The starting design is an antibody Fv modelled against a peptidase M23 domain-containing protein from Limnobacter.

Target sequence: MDFNIEANSHVYSPVFGKVVRIAAPYKSDDRFKGLVIEGLGRYEGYQIKLFYVDPHKEIVGRTVKQGETIGTAQDLTIKYPSITNHVHFEITLNGEQIDPSRFLQEEALCKN

Starting design: VH: QVQLQQSDAELVKPGASVKISCKASGYTYTVNDFHWVKQKPEQGLEWIGYIDLNDGYTKYNEKFKGKATLTADKSSSTAYMQLNSLTSEDSAVYFCKMVRSEYWGQGTTLTVSS VL: DIVMTQSQKFMSTSLGNRVSVTCKASQNIFEVVAWFQQKPGQSPKTLIYSADLRASGVPDRFTGSGSGTDFTLTINNVQSEDLAEYFCQQTLDYPRTFGGGTKLEIK

This is the structural model for those sequences.
Amino acid sequence: MDFNIEANSHVYSPVFGKVVRIAAPYKSDDRFKGLVIEGLGRYEGYQIKLFYVDPHKEIVGRTVKQGETIGTAQDLTIKYPSITNHVHFEITLNGEQIDPSRFLQEEALCKN
Amino acid sequence: QVQLQQSDAELVKPGASVKISCKASGYTYTVNDFHWVKQKPEQGLEWIGYIDLNDGYTKYNEKFKGKATLTADKSSSTAYMQLNSLTSEDSAVYFCKMVRSEYWGQGTTLTVSS
Amino acid sequence: DIVMTQSQKFMSTSLGNRVSVTCKASQNIFEVVAWFQQKPGQSPKTLIYSADLRASGVPDRFTGSGSGTDFTLTINNVQSEDLAEYFCQQTLDYPRTFGGGTKLEIK
């Protein structure tokens, strides 16, 4: 699922988790990066994939809080000149695809 | 209902290799991570590593690098663990499992005997 | 590696009693601990994750508590089918590590 965001804006972890690796959205184009986050604690079994994110230095291997900045949005217009800039977000629980919009909405309700 | 079915028990000689399988069934969706665990009698449980079925990403316990090789067949929802250069130290029950669930395989008993 | 220590290897109790199995981590692991039950000849079964969250189908008499380095699995109203070995596992960092286990006997 794609979320509109201006290039170089901060991107935040949707979960308490561990950043386990850099993700690559394209096999043949290494200009674009992302992150894979494994959920911890209440989020055990969750996997988060974010594409079109420049990771913060030293982020791989770190534990991150829910809402902690993990990197900045990349500029997709270098590949797709007319595109609306966005971050791609995928989430699974035990391998089952989860609607990212619904997940984020439910987390906001639980906090308040 | 998800089930994890592992391959049958193996009896092998020292120095051989073995490949243990773990097939997920009952899923209508892609399965992500398969974890592997070793259990020897009276020595408890050791985490070997995991593989992500979707992209082939692996992570290993350093103790098992070179001993274990994790692979996957995405189309059949099957994870594999190959154990090389077998010794009596490798005799154990090996489990596959999914994270945060009762989805454990039934275990595969490996006996390494001369 | 994070070391998980279960100081009691064996425990004995009677039906209907309350028993507590303890686990200590070598460093702060927040609440990132799981508990497993393994009956003789069977695969392990997940009881608790995130220190205090019961896995699906686990009876209410199993409760987890603790944070930081000290964790407890409590079994209330012990039943005969609770004869098993109980393991804690930290899931914060790699390699994942297990406690040495606690065998529960029922008189």

Every structure and binding effect described here is a computational prediction, not a measurement. Numbering is sequential along each chain. Antibody residues are marked heavy or light, and unmarked residues belong to the target.

The heavy chain meets the target's N94–E96 loop with CDR-H1, the basic R21 and K49 with CDR-H2, and the R42–G45 stretch with CDR-H3. The light chain covers F16 and L40 with CDR-L1, lies against G41 and R42 with CDR-L2, and reaches K18 and E38 with CDR-L3.

## Heavy V31P

Heavy V31, in CDR-H1, only grazes G95. What does a proline do here?

Result: Predicted binding is much stronger, and this mutant becomes the baseline. The proline just brushes N94 and G95, but heavy Y29 now rests on G95, while heavy N32 gains contact with N94 and a hydrogen bond to the G95 backbone. Proline restricts backbone motion, so it probably holds its neighbours in position.

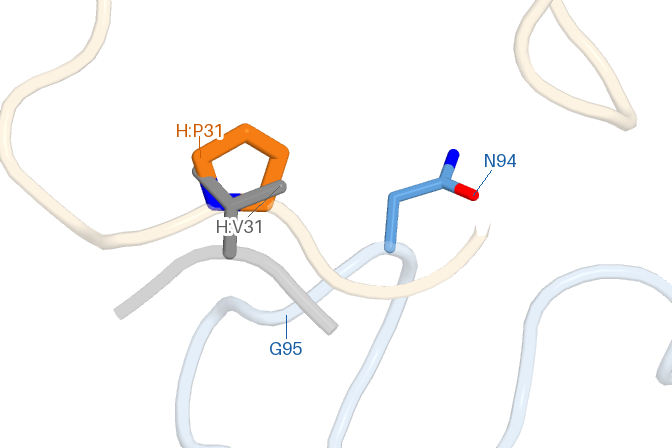
Heavy V31P beside N94 and G95, with the old side chain gray, the new one orange and target residues blue. Each close-up shows one of several predicted models, with close polar atoms joined by dashes; only those that persist from model to model count as bonds in the text.

## Light D93F

Light D93, in CDR-L3, forms a salt bridge with K18. How does an aromatic ring fare in its place?

Result: The predicted effect is strongly negative, so the aspartate stays. The mutant cannot be placed reliably on the target. Losing the charge that pairs with K18 is a plausible cause.

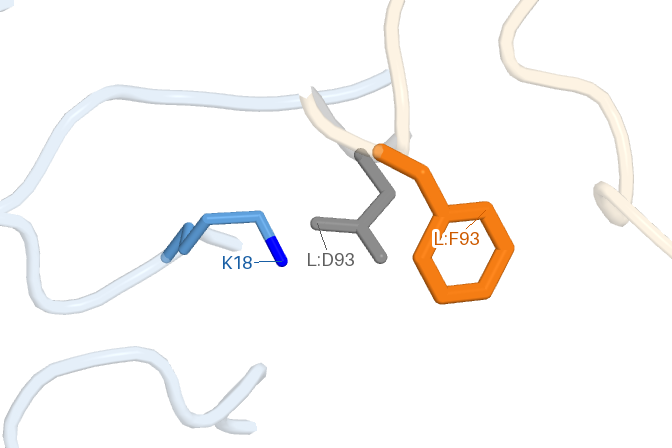
Light D93F next to K18.

## Heavy Y29F, heavy Y57F, light S50G

Heavy Y29 lies against G95 and E96, and heavy Y57, in CDR-H2, against R21. Light S50, in CDR-L2, contacts G41 and hydrogen-bonds to the R42 backbone. What happens when all three lose their hydroxyls?

Result: Together the changes are predicted to boost binding, and all join the baseline. Both phenylalanines keep the tyrosines' contacts, suggesting that the rings suffice, while the glycine only skims G41 and R42. These contacts do not explain the gain, and no single change can take the credit.

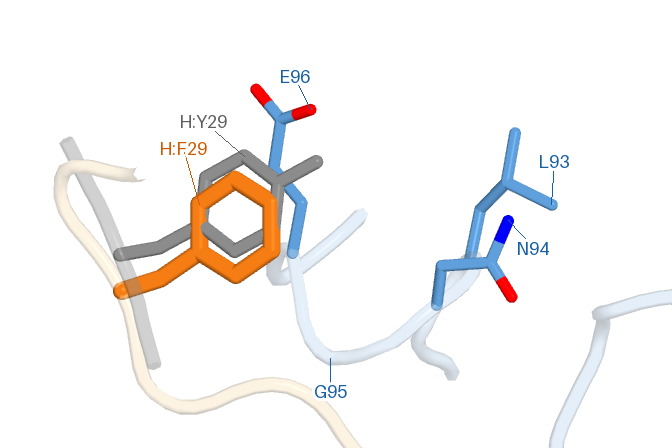
Heavy Y29F beside target residues L93 to E96.

## Heavy V99P, heavy S101D

In CDR-H3, heavy V99 touches E44 and G45 and makes a backbone hydrogen bond to N94. Heavy S101 has no lasting target contact. Which way do proline and aspartate move the prediction?

Result: Predicted binding is stronger, and both changes carry forward. The proline keeps the E44 contact and the N94 bond, while the aspartate finds no steady partner on the target. A better-organized loop may be responsible, through either change or both.

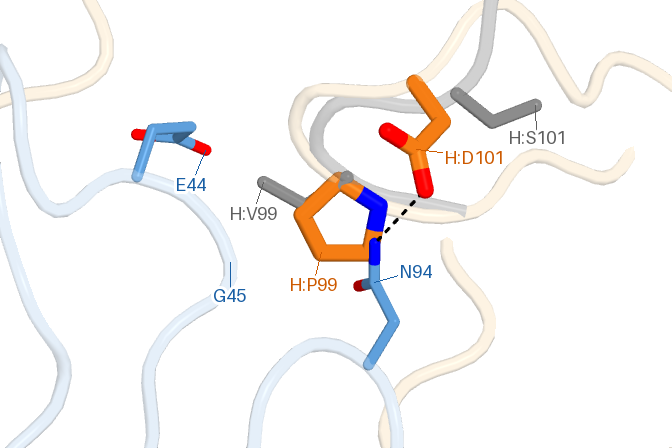
Heavy V99P and heavy S101D with E44, G45 and N94.

## Heavy N32D, light G50S

Heavy N32 sits against N94 and G95 and hydrogen-bonds to Q47, T92 and the G95 backbone. Light G50 skims G41 and R42. What follows from making the first acidic and restoring serine at the second?

Result: Predicted binding is about the same, and the baseline stands. The aspartate keeps everything but the Q47 bond. The serine regains its original contacts, while light Y49 loses touch with R42. Gains and losses may cancel.

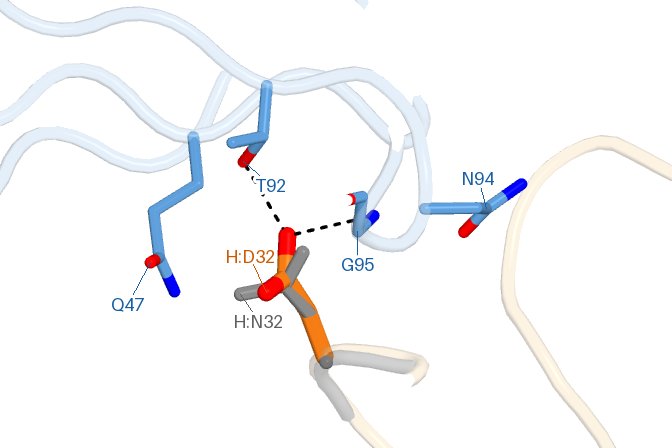
Heavy N32D among Q47, T92, N94 and G95.

## Heavy F29L, heavy T30L

In CDR-H1, heavy F29 covers G95 and E96, and heavy T30 grazes G95. How do two leucines compare?

Result: The pair is predicted to diminish binding and is dropped. Heavy L29 has no steady contact, heavy L30 still only grazes G95, and heavy N32 loses its N94 contact and G95 bond. A flat ring may fit the exposed backbone at a glycine better than leucine does, though neither change is tested alone.

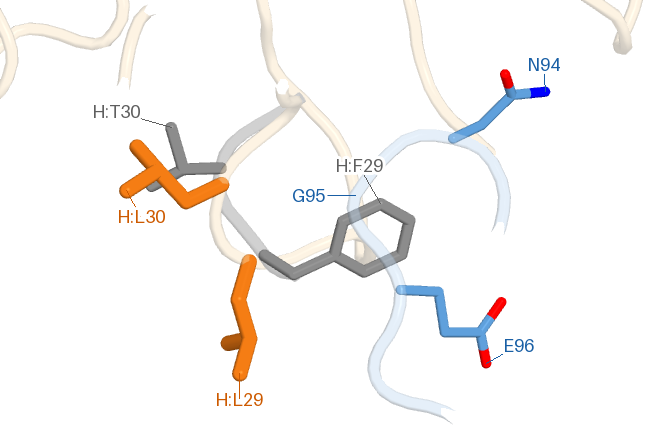
Heavy F29L and heavy T30L facing N94, G95 and E96.

## Heavy D52N, light F30D, light G50S

Heavy D52, in CDR-H2, forms a salt bridge with R21 and a hydrogen bond with Q47. Light F30, in CDR-L1, rests on F16, and light G50 skims G41 and R42. What if one acid goes, another arrives and the serine returns?

Result: Predicted binding is weaker, so none is kept. The asparagine and aspartate scarcely reach their predecessors' partners, and hydrogen bonds to G95 and E44 disappear elsewhere. The serine engages G41 and R42, leaving the lost salt bridge and aromatic contact as likelier causes.

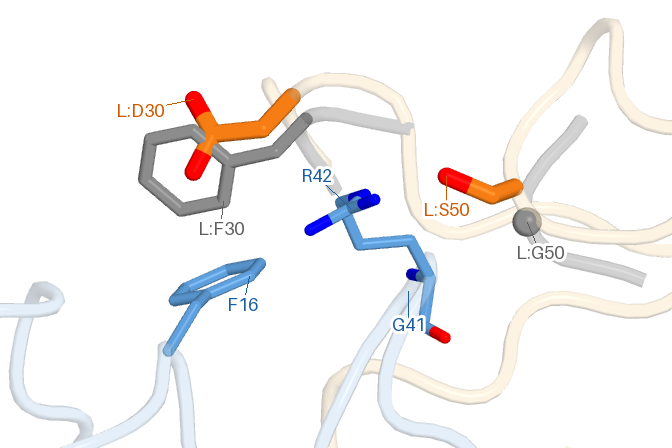
Light G50S and light F30D with F16, G41 and R42.

## Heavy N32P, light G50W

Heavy N32 hydrogen-bonds to Q47, T92 and G95, while light G50 sits lightly by G41 and R42. What do proline and tryptophan bring?

Result: The predicted effect is sharply negative, and the baseline holds. No dependable bound structure emerges. Proline lacks asparagine's hydrogen-bonding side chain and tryptophan may crowd the target loop, so either could be responsible.

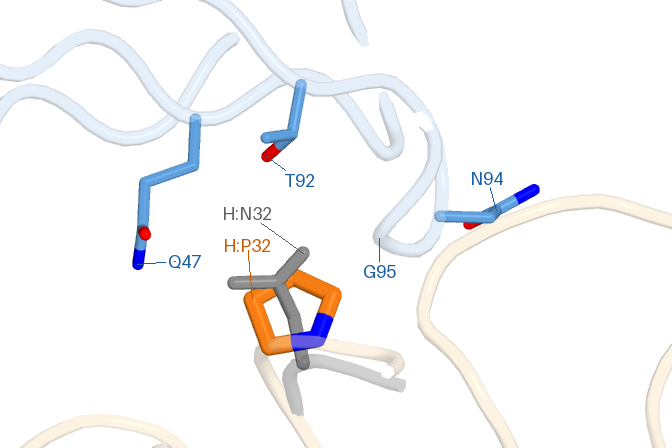
Heavy N32P with Q47, T92, N94 and G95.

## Light Y49L

Light Y49 is a framework residue that leans on R42. What does leucine do there?

Result: This change is predicted to diminish binding, so the tyrosine remains. The leucine contacts E44 instead. CDR-H3 gains contacts with G45 and R42 but loses its N94 hydrogen bond, and light Y94 leaves K18. The ring against R42 may help set how both chains sit.

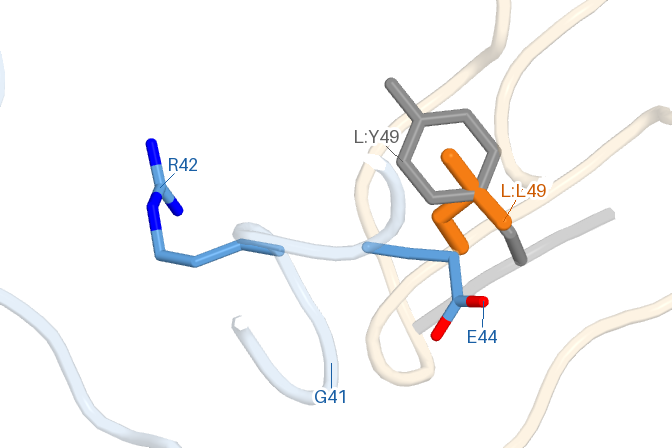
Light Y49L near G41, R42 and E44.

## Heavy F29I, heavy R100D

Heavy F29 covers G95 and E96. Heavy R100, in CDR-H3, lies along E44 and L93 and hydrogen-bonds to the E44 backbone. How do a branched side chain and a reversed charge fare?

Result: Predicted binding is far weaker, and neither change is retained. The mutant's placement is uncertain. Repulsion between the aspartate and E44 is a reasonable guess, though the isoleucine may contribute.

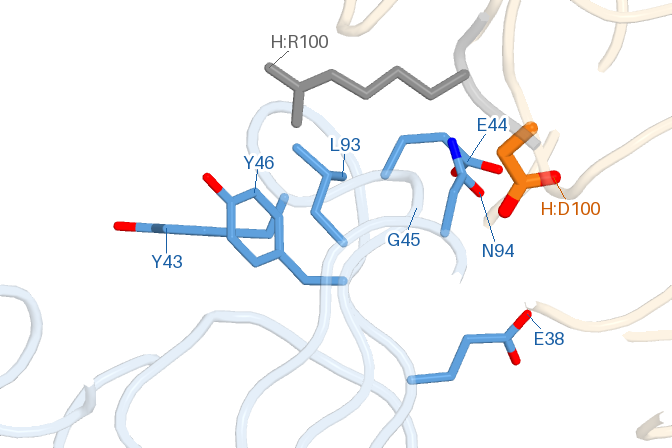
Heavy R100D laid onto the baseline's pose, near E38, E44, L93 and N94.

## Heavy Y27F, heavy F29I, heavy R100K

In the baseline, heavy Y27 of CDR-H1 has no steady target contact, heavy F29 covers G95 and E96, and heavy R100 meets E44 and L93. What if phenylalanine and isoleucine come with a lysine that preserves the charge?

Result: The predicted effect is negative, and the baseline is unchanged. The phenylalanine and heavy Y103 reach N94, and the isoleucine spans G95 to Q97. The lysine touches E44 but lacks the backbone bond and the L93 contact. Heavy N32 loses its N94 contact and G95 bond, and light R96 its salt bridge to E38. The added packing apparently cannot offset these losses.

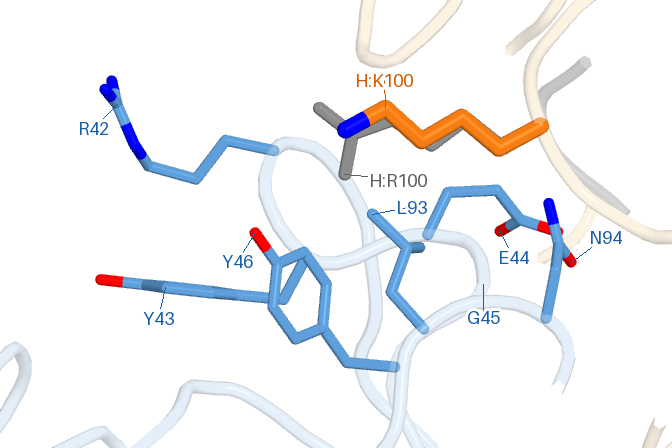
Heavy R100K with target residues R42 to Y46, L93 and N94.

## Heavy F57L

Heavy F57 lies against R21. How does an aliphatic side chain compare with the ring?

Result: This change is predicted to diminish binding greatly, and phenylalanine stays. Leucine still contacts R21, but heavy N32 and heavy R100 lose their bonds to the target backbone. Tyrosine and phenylalanine can both offer arginine a cation–π interaction, which leucine cannot, and that may explain the drop.

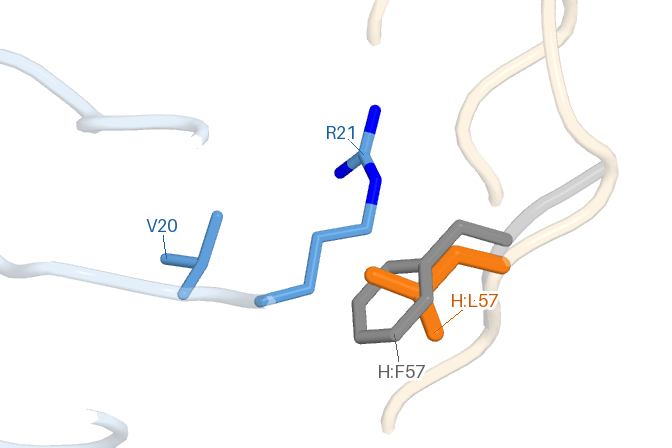
Heavy F57L beside V20 and R21.

## Heavy R100N, light L92F

Heavy R100 meets E44 and L93, and the backbone of light L92, in CDR-L3, hydrogen-bonds to K18. What comes of shortening one side chain and enlarging the other?

Result: Predicted binding is weaker, and the mutant is set aside. The asparagine keeps the E44 interactions and bonds to N94, but loses L93. The phenylalanine trades the K18 bond for contact with L40. Either loss, or the missing positive charge, could matter.

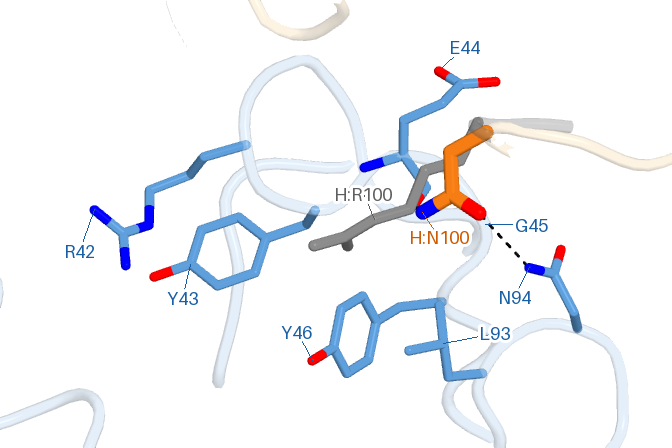
Heavy R100N with target residues R42 to Y46, L93 and N94.

## Light V32W, light R96H

Light V32, in CDR-L1, nestles against F16, L40 and G41. Light R96, in CDR-L3, forms salt bridges with E38 and E44. What do tryptophan and histidine do here?

Result: The predicted effect is strongly negative, leaving the baseline in place. No reliable pose is found. Tryptophan may overfill the valine's space, and histidine, shorter and mostly neutral, is unlikely to bridge both glutamates.

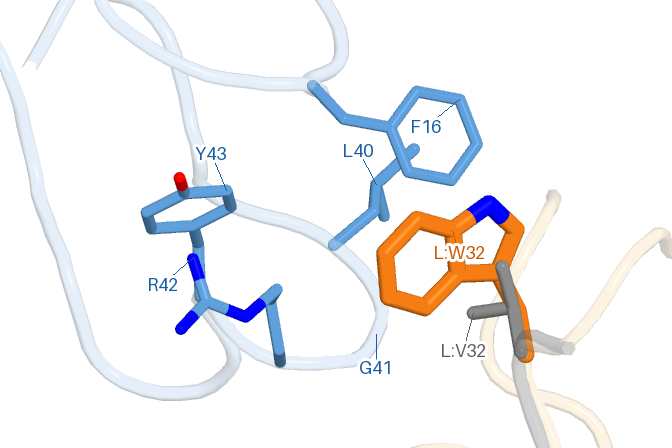
Light V32W laid onto the baseline's pose, near F16, L40 and G41.

## Heavy D33G, heavy Y50V, heavy D52S

Heavy D33, in CDR-H1, sits near the like-charged E38. In CDR-H2, heavy Y50 brushes V20 and R21, and heavy D52 pairs with R21 and Q47. What happens when all three shrink?

Result: Predicted binding is much weaker, and none carries forward. No new residue holds a target contact, and heavy N32 loses its N94 contact and its bonds to T92 and G95. Any relief of repulsion at E38 seems outweighed.

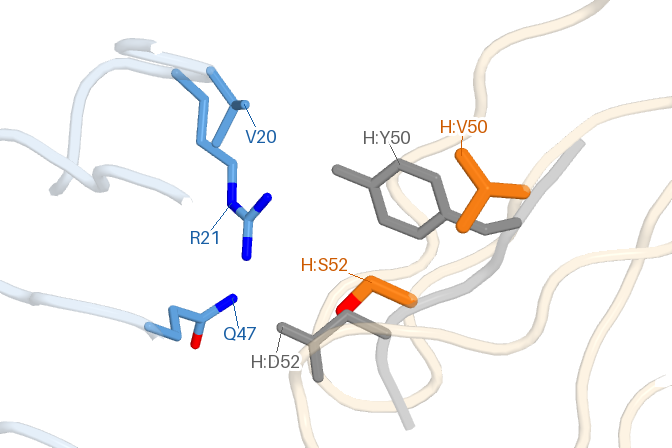
Heavy D52S and heavy Y50V with V20, R21 and Q47.

## What the target wants

The best design carries heavy Y29F, V31P, Y57F, V99P and S101D, together with light S50G. Its interface is confidently modelled, and its predicted binding is far stronger than the starting design's.

Final design: VH: QVQLQQSDAELVKPGASVKISCKASGYTFTPNDFHWVKQKPEQGLEWIGYIDLNDGFTKYNEKFKGKATLTADKSSSTAYMQLNSLTSEDSAVYFCKMPRDEYWGQGTTLTVSS VL: DIVMTQSQKFMSTSLGNRVSVTCKASQNIFEVVAWFQQKPGQSPKTLIYGADLRASGVPDRFTGSGSGTDFTLTINNVQSEDLAEYFCQQTLDYPRTFGGGTKLEIK

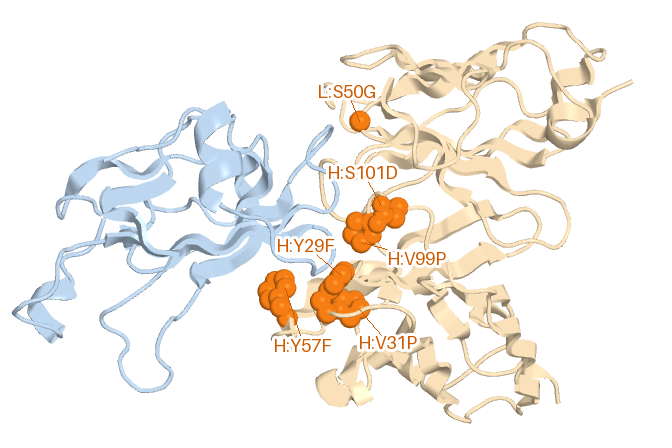
The final complex, with the target pale blue, the binder pale orange and side chains that differ from the start as orange spheres.

The clearest lessons come from single changes. The predictions favor proline at heavy 31 beside the N94–G95 loop, an acid at light 93 for K18, and aromatic rings at heavy 57 and light 49 for R21 and R42, respectively.

Combined changes give more tentative guidance. The predictions favor a ring at heavy 29 over G95 and E96, a small hydrogen-bonding side chain at heavy 32, and aspartate at heavy 52 for R21. They also lean toward arginines at heavy 100 and light 96 by the E38 and E44 patch, and toward phenylalanine at light 30 and a compact valine at light 32 against F16.

They argue against replacing interface rings with leucine, removing paired charges, putting an acid beside E44 or adding tryptophan next to G41. Extra contacts alone are a poor guide, since several mutants gain some and still have weaker predicted binding.